# Reshaping a nanobody against a DUF3006 protein

The target was a DUF3006 domain-containing protein from Cytobacillus horneckiae: MYSAYFDRKEGNQAVILIESLKKQITVHAEKLPEDCFPGTWLKIELQDGQPSHIHIDKDKTEKEQAKTAGLLAKLQSKKGKSNYKK

The starting binder was this 117-residue nanobody: QVQLQESGGGLVQPGGSLRLSCAASGSIVSFYNVGWYRQAPGKQREPVAISARFGKTGYAEPVKGRFTISRDNAQNKVYLQMNSLKPEDTAVYYCWLQDPDTGEESWGQGTQVTVSS

Computed backbone of the complex, before any changes:
């Protein structure tokens, strides 16, 4: 199982980023789960370099959103929000 | 190993604009956090704009509304559009890239931006 990110649609193709391989692939959009949109994290199986099973990974999506919030907090020198008042 | 090369710095009058460009090689920027830092004389290097690897961006308060970071993932480039420049924006600007899994950082050599009347 690979962790992957649905980056964007280009026509009827979906651009998928495979995290551990640092590799971009394309798949036909119909192979994606119904509740899948750009910004969704996926679990995928690859067979001979081709996706064989694609599932939504909700836990990964939430975890990555928290990492992004932490990263962007570096930009604030002082702020009046929650306990992040500095 | 990712290598970063900045361009677009220079001398500009207050109120002017510059667009910084960062060309990356050795890997695909889509997998990385990217951004711009700056360092004025006698100050510590500080973050200016950050683009998280998957779409979210943020800006330091002094530059909000004036600076815009963008990516061209297909061309493997990162940009900083700087508008309404002020003398306080004078610094060396560094392209920055971070592997979000390991925390490993890559830096460009810097490009000088000077805002002077």
């Amino acid at each position: 199982m690979y962790s992957a990110y649905f980056d964007r649609k280009e026509g009827n193709q979906a651009v998928i980023l495979i995290e551990s391989l640092k590799k971009q692939i394309t798949v036909h959009a119909e192979k994606l789960p119904e509740d899948c949109f750009p910004g969704t994290w996926l679990k995928i199986e690859l067979q001979d370099g081709q996706p064989s099973h694609i599932h939504i990974d909700k836990d990964k999506t939430e975890k990555e959103q928290a990492k992004t919030a932490g990263l962007l907090a570096k930009l604030q020198s002082k702020k009046g929000k929650s306990n992040y008042k500095k | 190993q990712v290598q970063l090369q900045e361009s677009g710095g220079g001398l500009v009058q207050p109120g002017g604009s510059l667009r910084l460009s960062c060309a990356a090689s050795g890997s695909i920027v889509s997998f990385y956090n990217v951004g711009w830092y700056r360092q004025a004389p006698g100050k510590q290097r500080e973050p200016v704009a950050i683009s998280a690897r998957f779409g979210k961006t943020g800006y330091a308060e002094p530059v909000k509304g004036r600076f815009t970071i963008s990516r061209d993932n297909a061309q493997n480039k990162v940009y900083l559009q700087m508008n309404s420049l002020k003398p306080e924006d004078t610094a060396v600007y560094y392209c920055w890239l971070q592997d979000p899994d390991t925390g490993e950082e890559s830096w460009g050599q810097g490009t000088q931006v000077t805002v002077s009347s």

The site combined a helical stretch of the target, carrying Glu64, Lys67, Thr68, Leu71, Leu72 and Leu75, with strand residues Tyr5, Leu17 and Trp41 and the nearby Glu19. The nanobody's CDR2 reached across both parts, flanked by CDR1 and CDR3. Residues are numbered sequentially along each chain, without an antibody numbering scheme.

All structures and binding changes here were computed, and none was measured at the bench. Each mutant was built from and compared with the reference, meaning the best design up to that point.

1. K56R/Y59M changed CDR2, where Lys56 rested on the target's Thr68 and Tyr59 grazed its Leu75. Predicted binding was essentially unchanged, so the starting design remained the reference. Arg56 extended to the target's Leu72, while Met59 stayed peripheral. Trading one long, positive side chain for another probably altered little.

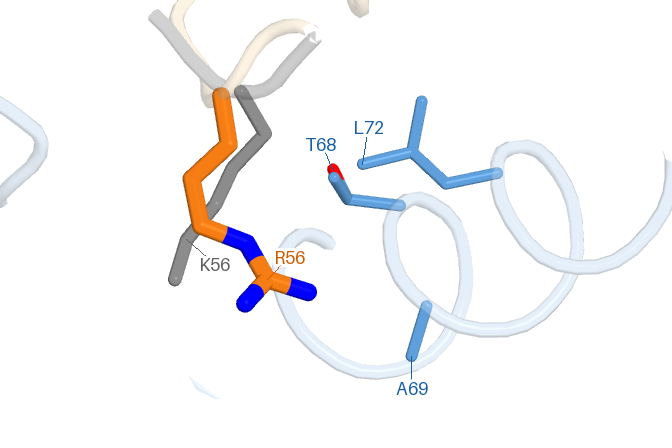
K56R beside the target's Thr68, Ala69 and Leu72, with the old side chain gray, the new one orange and target residues blue. In every panel, a dashed line is a polar contact in that particular model; a bond that most other predictions lack is treated as absent in the text.

2. I50L/D101K touched two loops. Ile50 in CDR2 lay against the target's Leu71, Leu72 and Leu75, and Asp101 in CDR3 formed a salt bridge with its Lys67 but sat near its like-charged Glu19. The pair made no real difference to predicted binding and was dropped. Leu50 exchanged the target's Leu72 for Lys74, and Lys101 settled against Glu19. Relief from repulsion may have offset the lost bridge.

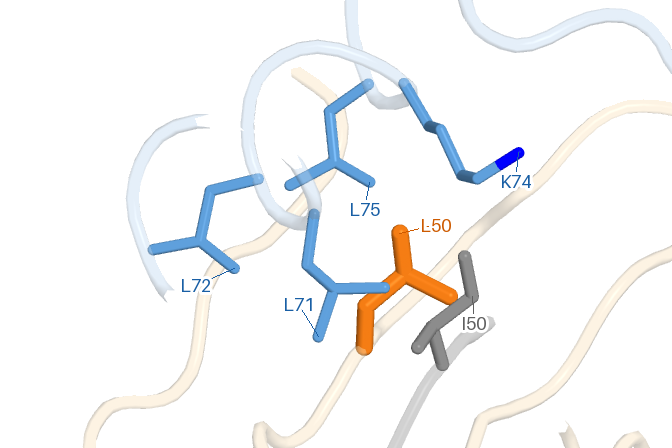
I50L with the target's Leu71, Leu72, Lys74 and Leu75.

3. R53H/Y59S replaced the peripheral Tyr59 and CDR2's Arg53, which bridged to the target's Glu19 and Glu64 and leaned on Trp41, close to the positive Lys60 and Lys67. Predicted binding held level, and the reference stood. His53 hydrogen-bonded to Glu64, though the binder's Asp101 lost its bridge. A polar link to Glu64, with less repulsion from the lysines, may have been enough.

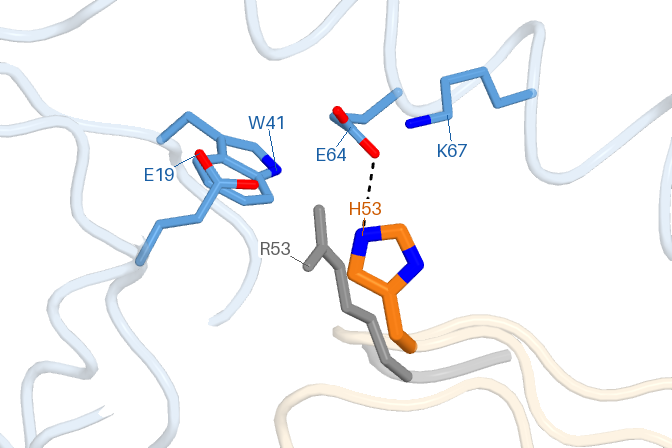
R53H among the target's Glu19, Trp41, Glu64 and Lys67.

4. F31W/F54I swapped two aromatic residues. Phe31 in CDR1 touched the target's Leu17, Lys22 and Lys23, while Phe54 in CDR2 nestled among Tyr5, Leu17 and Trp41, with a backbone hydrogen bond to Tyr5. Predicted binding improved, making this the reference. Trp31 covered the target's Leu17 and Glu19, and Ile54 moved to Gly39, Glu64, Gln65 and Thr68. The binder's Arg53 gained Tyr5 but lost its Glu19 bridge, and Asp101 parted from Lys67. Tryptophan's broader ring may have helped, though neither swap was tested alone.

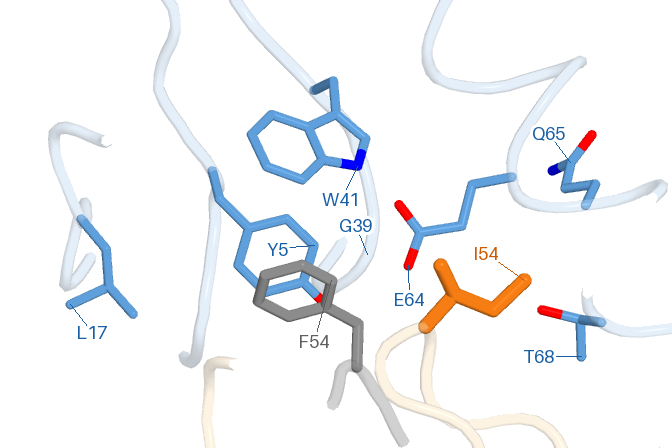
F54I with the target's Tyr5, Leu17, Gly39, Trp41, Glu64, Gln65 and Thr68.

5. In T57I/Y59R/P100L, the original Thr57 and Tyr59 only skimmed the target's helix, whereas Pro100 in CDR3 made a backbone hydrogen bond to its Lys67. Predicted binding fell sharply, and the mutant was discarded. Leu100 made only glancing contacts and lacked that bond, and the binder's Arg53 lost its bridge to Glu64. Proline's rigidity may have held CDR3 in a useful shape.

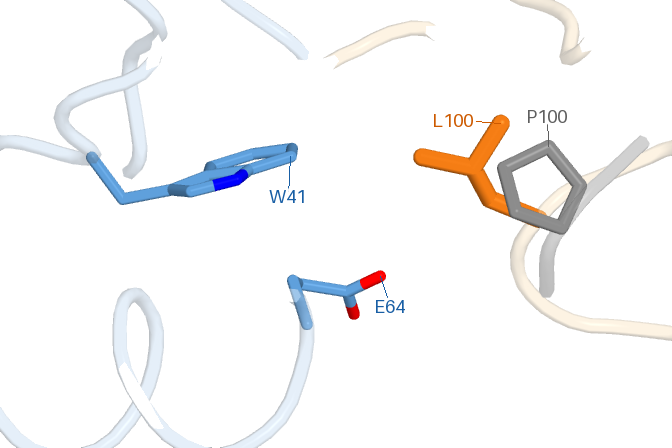
P100L near the target's Trp41 and Glu64.

6. R53I/D101N removed two charges. Arg53 now bridged to the target's Glu64 and lay along Tyr5 and Trp41, and Asp101 still faced its Glu19. The result was reduced predicted binding, so neither swap was kept. Asn101 hydrogen-bonded to the target's Glu19 and Lys60, but Ile53 retained only a backbone bond to Tyr5, and the binder's Ser30 and Asn73 lost their bonds to Asp7. Isoleucine offers nothing to an acidic partner, which plausibly outweighed the new bonds.

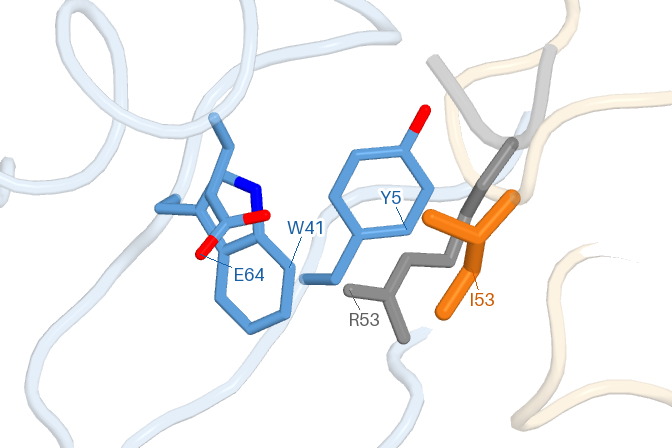
R53I with the target's Tyr5, Trp41 and Glu64.

7. N33A/Y59S shortened Asn33 in CDR1, which touched the target's Leu71, and Tyr59, which brushed Leu75 and Gln76. Predicted binding was reduced, leaving the reference in place. Ala33 still met Leu71. The binder's Pro100 lost its bond to Lys67, while Asp101 regained a bridge there but approached the acidic Glu64. Since Y59S had been tolerated in mutant 3, Asn33 may help position CDR3.

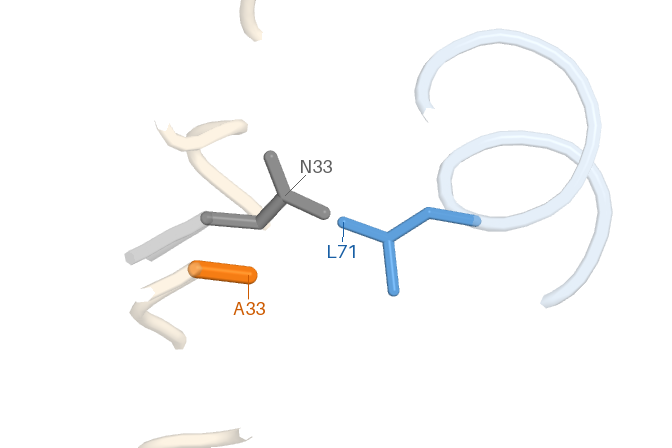
N33A next to the target's Leu71.

8. I54F/Y59F/D101N restored phenylalanine in place of Ile54, which lay by the target's Gly39, Glu64, Gln65 and Thr68. It also took the hydroxyl from Tyr59 and the charge from Asp101, Glu19's neighbour. With improved predicted binding, this became the reference, carrying Trp31 forward. The pose shifted, and Phe54 returned to the target's Tyr5, Leu17 and Trp41. Asn101 hydrogen-bonded to Glu19, and the binder's Arg53 bridged to it again. An aromatic ring in that hydrophobic patch and a neutral amide beside the acid both make chemical sense, but their contributions were not separated.

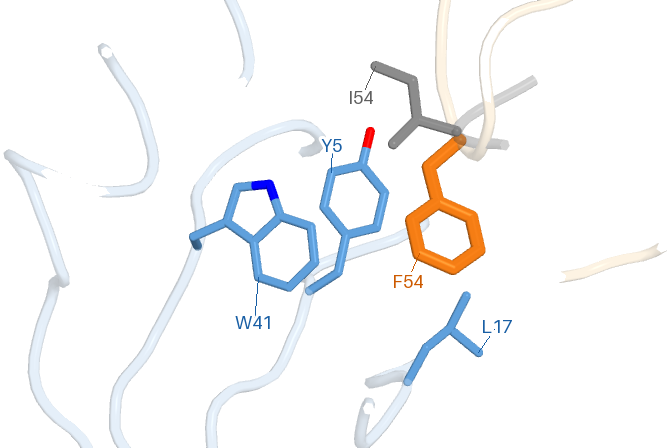
I54F with the target's Tyr5, Leu17 and Trp41, the old binder laid onto the new pose.

9. I50K/R53L/N101Y altered Ile50 on the target's leucines, Arg53 between its Glu19 and Glu64, and Asn101, bonded to Glu19. Predicted binding dropped steeply, and all three were rejected. In a shifted pose, Lys50 hydrogen-bonded to the backbone of the target's Leu71, Tyr101 kept a bond to Glu19, and Leu53 had no stable contact. Placing a charge among leucines while removing salt bridges was probably costly.

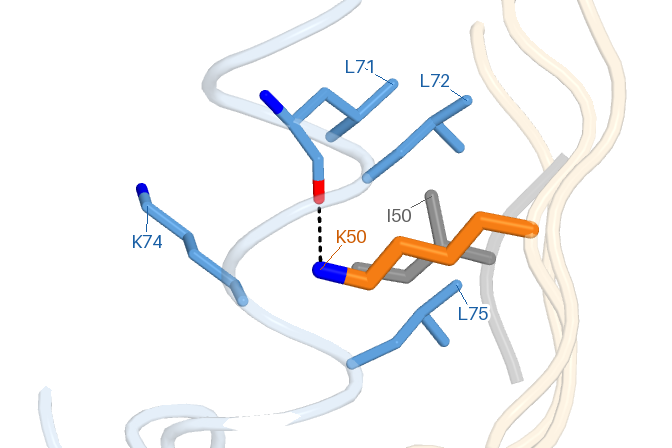
I50K against the target's Leu71, Leu72, Lys74 and Leu75.

10. F54L/G58T/P100Q replaced Phe54 in the target's Tyr5, Leu17 and Trp41 patch, Gly58 at the fringe of Leu72 and Leu75, and Pro100, bonded to Lys67. A large reduction in predicted binding ruled it out. The binder could not be placed reliably, so its contacts offer no explanation. Proline 100 had also been removed in mutant 5, but losing glycine's backbone freedom could matter too.

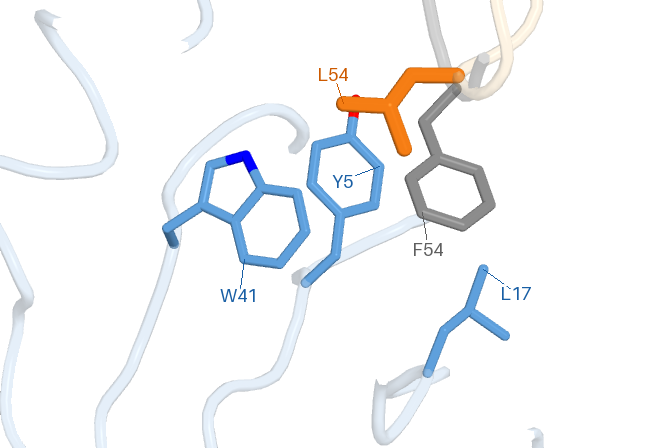
F54L, laid onto the reference pose, with the target's Tyr5, Leu17 and Trp41.

11. I50L/Q98T revisited Ile50 on the leucine surface and shortened Gln98 in CDR3, which just reached the target's Leu71. Predicted binding was greatly reduced, and the reference stayed. No trustworthy pose emerged. I50L had been tolerated in mutant 2, which casts suspicion on the branched Thr98, although the surrounding design had changed.

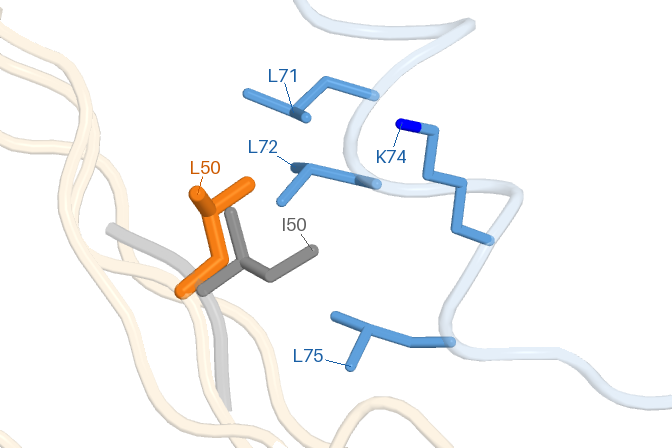
I50L, laid onto the reference pose, with the target's Leu71, Leu72, Lys74 and Leu75.

12. A52E/F59L changed CDR2's Ala52, which sat against the target's Thr68, and Phe59 at the edge of Leu75. This pair cut predicted binding severely and was set aside. The pose was uncertain, but a long, charged glutamate would probably fit poorly where a methyl group had met the helix.

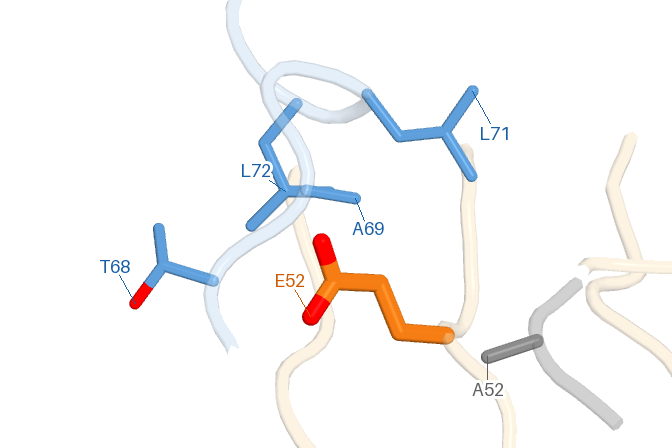
A52E beside the target's Thr68, Ala69, Leu71 and Leu72.

13. N33F/R53K enlarged Asn33, next to the target's Leu71, and substituted lysine for Arg53, the partner of Glu19, Glu64 and Trp41. Predicted binding was far weaker, so neither swap survived. With no dependable pose, the cause is open. Phe33 may have crowded the helix, or lysine may not have matched arginine's spread of hydrogen-bond donors.

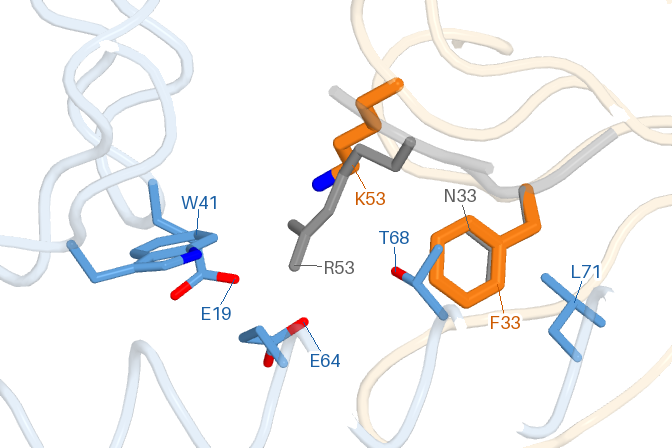
N33F/R53K, laid onto the reference pose, with the target's Glu19, Trp41, Glu64, Thr68 and Leu71.

14. I50P/A52S targeted Ile50 and Ala52, which together covered the target's helix from Thr68 to Leu75. Predicted binding was heavily reduced, and the reference was retained. The complex could not be modelled with confidence. Proline may have distorted the strand leading into CDR2, while serine added polarity near a greasy surface.

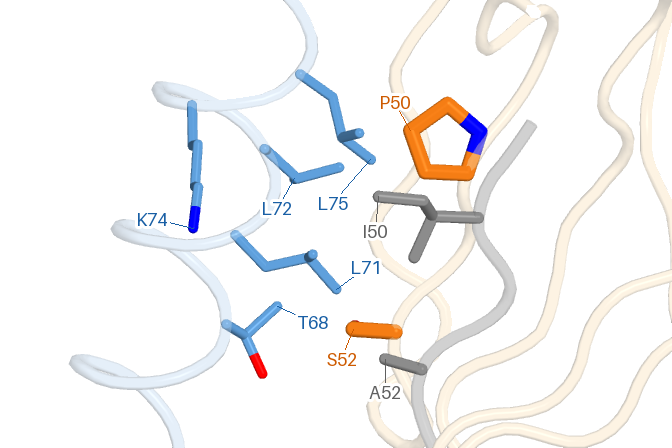
I50P/A52S along the target's Thr68, Leu71, Leu72, Lys74 and Leu75.

15. T57A/F59Y trimmed Thr57, which lightly touched the target's Leu72, and returned the hydroxyl to Phe59 near Leu75. Predicted binding declined, and the mutant was not kept. Both new residues made the same faint contacts as before, so the contacts do not explain the loss.

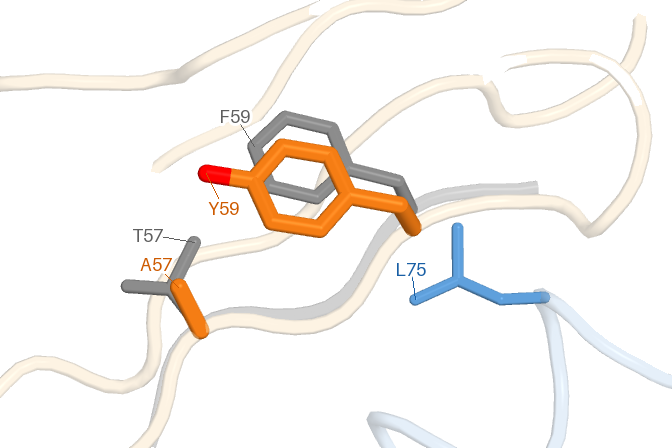
T57A/F59Y near the target's Leu75.

16. Y32N/A52V replaced CDR1's Tyr32, which had no lasting target contact, and Ala52 on the target's Thr68. Predicted binding improved, and the mutant became the reference. Asn32 stayed clear of the target, while Val52 reached Leu72 as well as Thr68. The binder's Trp31 also gained Lys23, although Arg53 moved near the like-charged Lys60. A modest addition of hydrophobic bulk probably suited the helix, but an indirect effect of Asn32 cannot be excluded.

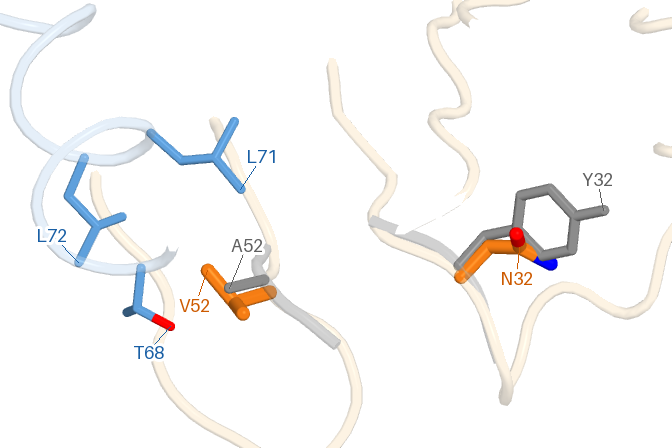
Y32N/A52V with the target's Thr68, Leu71 and Leu72.

Mutant 16 was the best design overall, with a confidently modelled interface and much better predicted binding than the start. It carried F31W/Y32N/A52V/Y59F/D101N: QVQLQESGGGLVQPGGSLRLSCAASGSIVSWNNVGWYRQAPGKQREPVAISVRFGKTGFAEPVKGRFTISRDNAQNKVYLQMNSLKPEDTAVYYCWLQDPNTGEESWGQGTQVTVSS

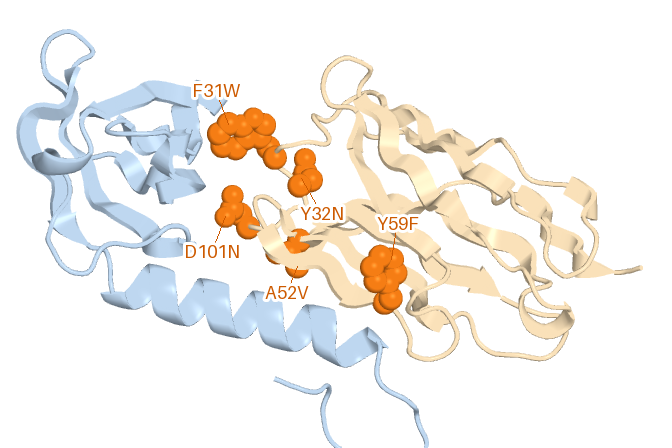
The whole final complex, with the target pale blue, the binder pale orange and side chains that differ from the start as orange spheres.

For this target, the predictions favor hydrophobic cover on two surfaces, with polar links between them. On the helix, the binder's Ile50 and Val52 covered Thr68, Leu72 and Leu75, supported by Pro47 and Lys56, while Asn33 and Trp96 met Leu71. On the strands, the favored arrangement was aromatic, with the binder's Phe54 against Tyr5, Leu17 and Trp41, and Trp31 spread from Leu17 to Lys23. Between them, the predictions favor Arg53 to engage the target's Glu19 and Glu64, a neutral Asn101 beside Glu19, and Pro100 with its backbone bonded to Lys67.

They argue against charge or proline at binder position 50, polar or charged residues at 52, aliphatic residues at 53, and replacing Asn33 or Pro100. Because every swap came with others, these preferences belong to the tested combinations more firmly than to any single residue.